Target, a CheW-like domain-containing protein from the TACK group: MPASERQIVTFYIGNVLCGIDVHQVREVVLFRNCMKLPKAPSFIEGLMNLRGQVVLVINLAELLELHNGENISKKRETKMKNIIIVDTPGLHIGFLVDQVVGVVRVPSSDIEKAPFTSQGIITGILKLNESLIMVMDAERIIDMIKESVGEVQLSAPKA

Starting minibinder: QNVFSDLELEKSPNIRLSIPGADPEATARFERFFNENRAQMRLLYEIHAKRGGTLREFIDIIAEFFLENLQ

All structures and outcomes here are computed predictions, unconfirmed by experiment.

## Variant 1: N2S+E46R+R51Q

In the starting design, the first template, helix 3 places E46 against target V149 and R51 against target K39 and P41. Binder N2 has no steady contact. The variant gives a large predicted loss and is dropped. Both new helix residues keep their partners, with R46 adding target E151 and Q51 adding target A40, so the contacts do not explain the loss.

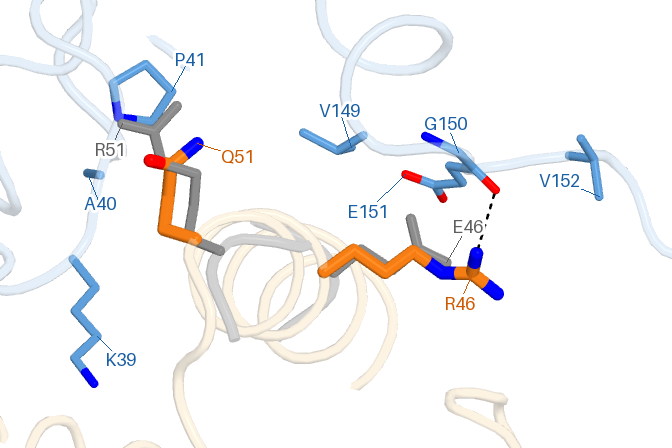
R51Q and E46R near target K39, P41 and V149, with old side chains gray, new ones orange and target residues blue. These views use one predicted model apiece and draw its polar contacts as dashes; the text goes by what most predictions agree on, which may be fewer bonds.

## Variant 2: K50E+R51H+L70F

Binder K50 lies against target S148 and V149, R51 against target K39 and P41, and L70, on helix 4, against target N49 and G52. The combination is computed to be unfavorable, and the template stands. E50 loses target S148 and F70 loses target N49, while H51 keeps both partners. Reduced packing at two sites may be responsible.

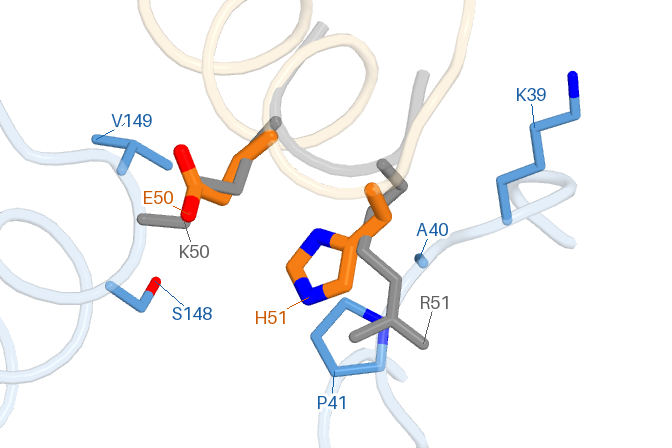
R51H and K50E beside target K39, P41, S148 and V149.

## Variant 3: Q40Y+L44Y+N69H

On helix 3, Q40 hydrogen-bonds to the target backbone at V54 and H92, and L44 meets target L47 and L56. On helix 4, N69 forms a backbone hydrogen bond with target N49. A large predicted loss rules the variant out. The binder cannot be placed reliably, perhaps because two bulky tyrosines crowd the target's strands.

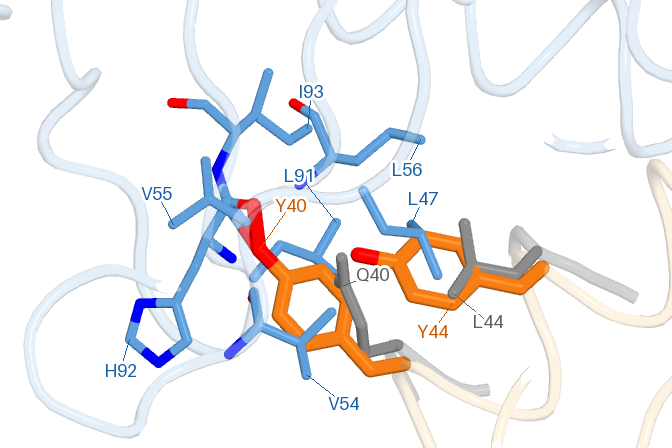
Q40Y and L44Y with target L47, V54, L56 and H92.

## Variant 4: A39E+E46R+R51Y

Along helix 3, A39 grazes target G90 and L91, E46 meets target V149, and R51 meets target K39 and P41. The result is a predicted gain, and all three edits enter the template. Binder E39 and R46 make only faint contact, while Y51 retains arginine's partners. An aromatic ring plausibly suits the target's proline and the hydrocarbon stem of its lysine, although R51Y is not tested alone.

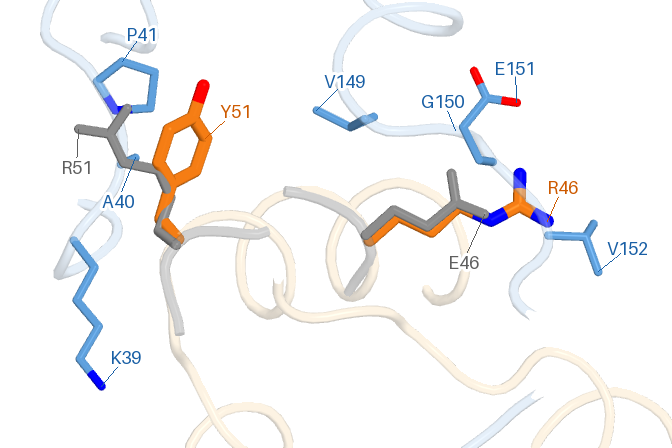
R51Y and E46R near target K39, P41, V149 and V152.

## Variant 5: L43A+L44F+Y51K

Binder L43 touches target L91, L44 touches target L47 and L56, and Y51 rests on target K39 and P41. These helix 3 edits are computed to be strongly unfavorable and are discarded. No dependable arrangement of the complex emerges. Shrinking one leucine, enlarging its neighbor and removing the tyrosine ring may together spoil the helix's fit.

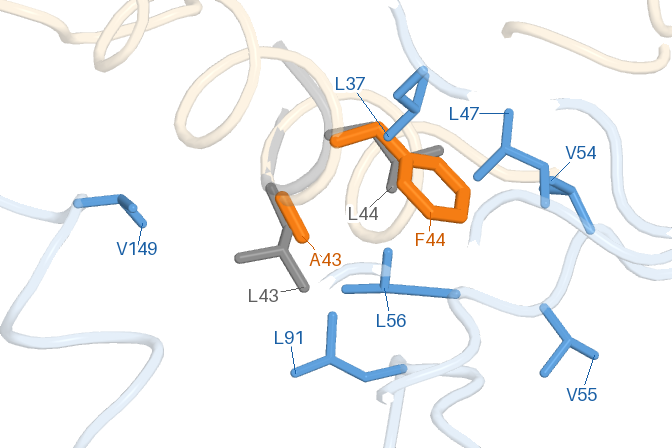
L44F and L43A, superposed on the template's pose, with target L47, L56 and L91.

## Variant 6: L43E+I47E+F65K

Binder L43 contacts target L91, and I47 contacts target I44, L56 and V149. From helix 4, F65 covers target M35, L47, M48, N49 and V54. The predicted loss is large, leaving the template unchanged. The binding geometry becomes uncertain, probably because burying three charges against largely nonpolar surfaces strips away their water without compensation.

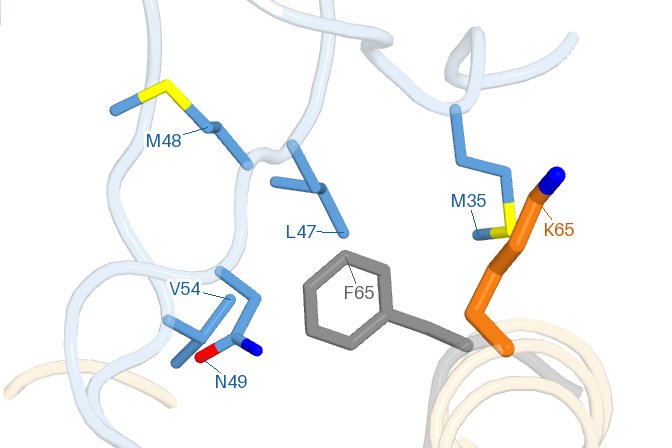
F65K, overlaid on the template's pose, among target M35, L47, M48, N49 and V54.

## Variant 7: M41H+I47K+E64K

On helix 3, M41 brushes target V54 and I47 sits against target I44, L56 and V149. On helix 4, E64 meets target M35. The variant is rejected with a large predicted loss and has no reliable placement. As in variant 6, a charge replacing binder I47 is a plausible cause, though other edits accompany it both times.

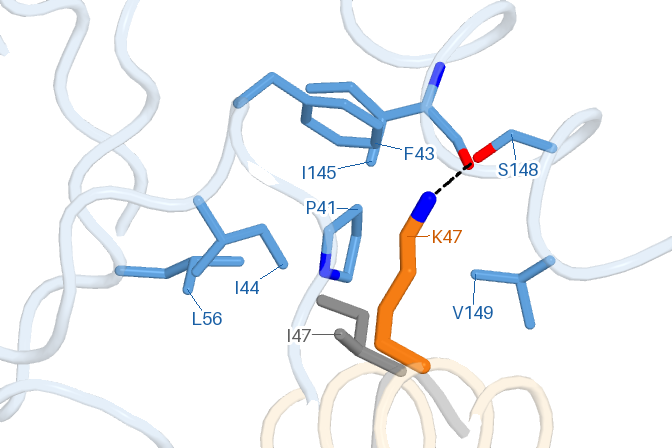
I47K with target I44, L56, I145 and V149.

## Variant 8: D6E+N37Q+L70V

Binder D6, on helix 1, has no steady contact, loop residue N37 lightly touches target Q53 and H92, and L70 meets target N49 and G52. This set is computed to be favorable and becomes the template. Q37 hydrogen-bonds to the target backbone at G52 and V54 and lies against target Q53, while V70 keeps only target N49. Binder L44 also gains target V54. Glutamine's extra methylene probably brings its amide within reach of the backbone, though the other edits may contribute.

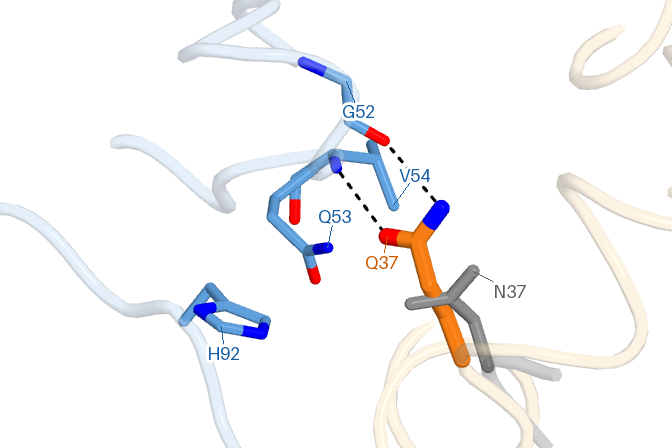
N37Q beside target G52, Q53, V54 and H92.

## Variant 9: S5T+A28R+L43F

Binder L43 touches target L91, whereas S5, in a loop, and A28, on helix 2, lack steady contacts. The prediction is essentially unchanged, so the edits are not retained. F43 additionally reaches target L56, I93 and K146, but this broader contact brings no net benefit in this combination.

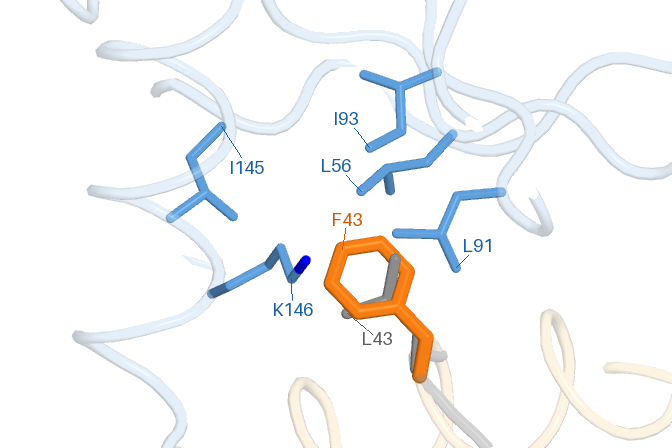
L43F among target L56, L91, I93, I145 and K146.

## Variant 10: L7E+R38L+L43F

Binder L43 again starts against target L91, and neither L7 on helix 1 nor R38 on helix 3 has a steady partner. A predicted gain carries all three edits into the template. F43 contacts target L56, L91, I93, I145 and K146, although binder I47 loses target I44. E7 grazes target L154, and L38 makes no steady contact. The ring may fill a hydrophobic patch, but L43F also appears in the neutral variant 9, so the accompanying edits evidently matter.

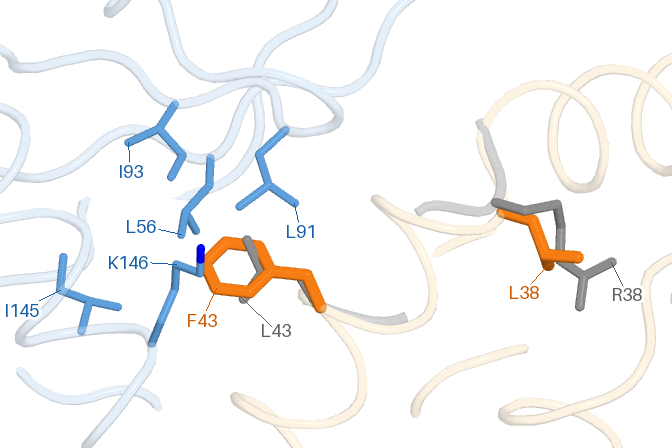
L43F and R38L, with target L56, L91, I93, I145 and K146.

## Variant 11: Q40Y+K50N+Y51Q

Binder Q40 hydrogen-bonds to the target backbone at V54 and H92, K50 does so at target S148, and Y51 lies on target K39 and P41. The edits are computed to be strongly unfavorable and are dropped. Y40 and N50 preserve those bonds and Q51 keeps its partners, but binder Q37 loses both of its bonds to the target backbone. The bulky Y40 may displace it, and losing the Y51 ring may add to the cost.

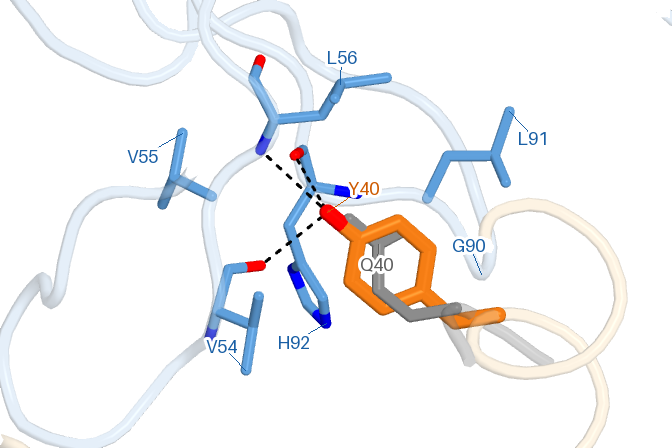
Q40Y near target V54, L56, L91 and H92.

## Variant 12: E10G+Q40E+K50A

On helix 1, E10 skims target V152. Binder Q40 bridges target V54 and H92, and K50 engages target S148 and V149. The template is kept after a large predicted loss. E40 loses the bond to target V54, A50 loses target S148, and G10 has no steady contact. Glutamate lacks glutamine's hydrogen-bond donor, which may explain the broken bridge.

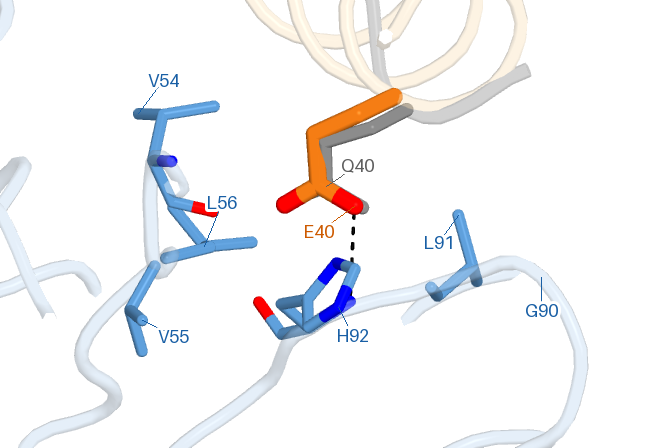
Q40E near target V54, L91 and H92.

## Variant 13: E10D+E39M+L44F

Binder E10 grazes target V152, E39 rests on target G90, and L44 sits against target L47, V54 and L56. This variant incurs a large predicted loss and is set aside. D10 has no steady contact, while M39 and F44 keep their partners. However, binder F43 loses target I93 and I145, and R46 loses target V149, suggesting that the larger F44 shifts helix 3.

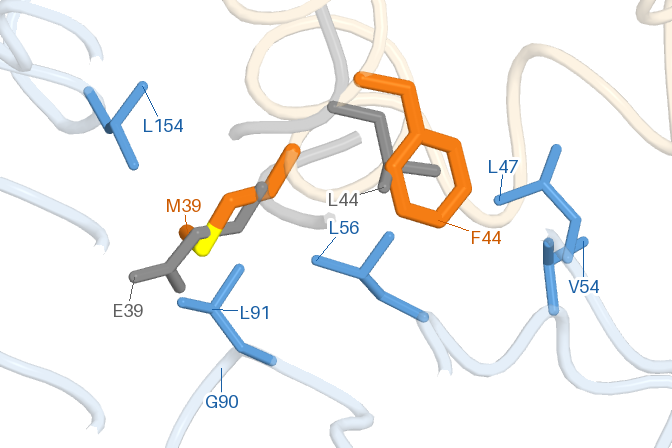
L44F and E39M with target L47, V54, L56 and G90.

## Variant 14: E39D+I61L+E64R

Binder E39 meets target G90. On helix 4, I61 touches target M35 and P38, and E64 also touches M35. The edits are computed to be roughly neutral, and the template stays. L61 and R64 preserve their contacts, while D39 only brushes target G90 and L91. Two edits are conservative, and the contact with methionine probably depends little on charge.

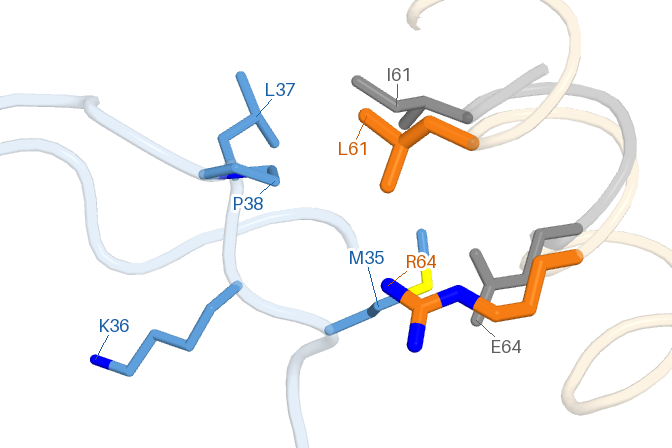
I61L and E64R beside target M35 and P38.

## Variant 15: Q37E+H48F+Y51Q

Binder Q37 bonds to the target backbone at G52 and V54. On helix 3, H48 grazes target P38, and Y51 meets target K39 and P41. The outcome is a predicted loss, and nothing is carried forward. E37 trades both backbone bonds for one to target H92, F48 remains marginal, and Q51 keeps tyrosine's partners. Binder K50 also loses target S148. The missing amide donor at 37 and the missing ring at 51 are both plausible causes.

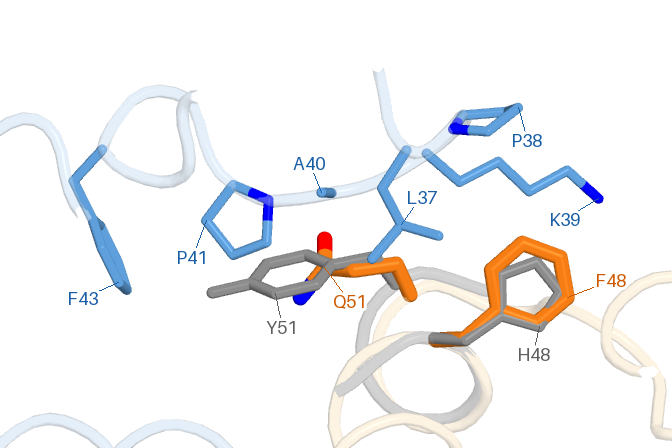
Y51Q and H48F with target L37, P38, K39 and P41.

## Variant 16: E39L+Y51D+F65M

Binder E39 touches target G90, Y51 touches target K39 and P41, and F65 spans target M35, L47, M48, N49 and V54. The variant is computed to be unfavorable and is not adopted. L39 and M65 keep the same partners, but D51 scarcely reaches its own. Aspartate may be too short to replace the ring, despite the nearby target lysine.

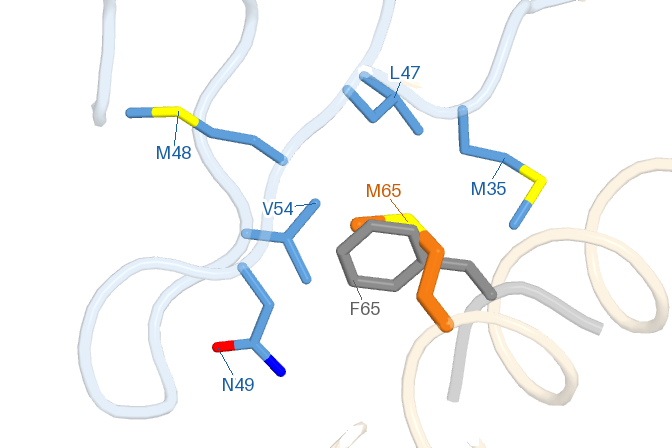
F65M among target M35, L47, M48, N49 and V54.

## Final design and target preferences

Variant 10 is the best design, with a large predicted gain over the start. It carries D6E+L7E+N37Q+R38L+A39E+L43F+E46R+R51Y+L70V.

Final sequence: QNVFSEEELEKSPNIRLSIPGADPEATARFERFFNEQLEQMRFLYRIHAKYGGTLREFIDIIAEFFLENVQ

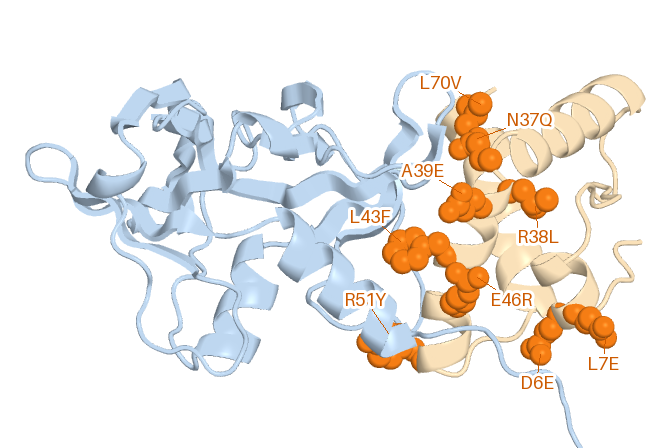
The final complex, with the target pale blue, the binder pale orange and side chains that differ from the start as orange spheres.

The predictions favor a closely fitted hydrophobic face on binder helices 3 and 4, although each preference is inferred from combined edits. Binder L44 and I47 cover the surface around target L56, F43 extends toward target I93 and I145, and F65 covers the patch around target M35 and L47. Beside this face, they favor glutamines at binder positions 37 and 40 to bond with the target backbone, K50 to reach target S148, and aromatic Y51 against target K39 and P41.

Binder positions 39, 61 and 64 appear more tolerant. The predictions argue against charges at binder positions 43, 47 and 65, aromatic bulk at 40 and 44, glutamate in place of the glutamines at 37 and 40, and small polar replacements for Y51.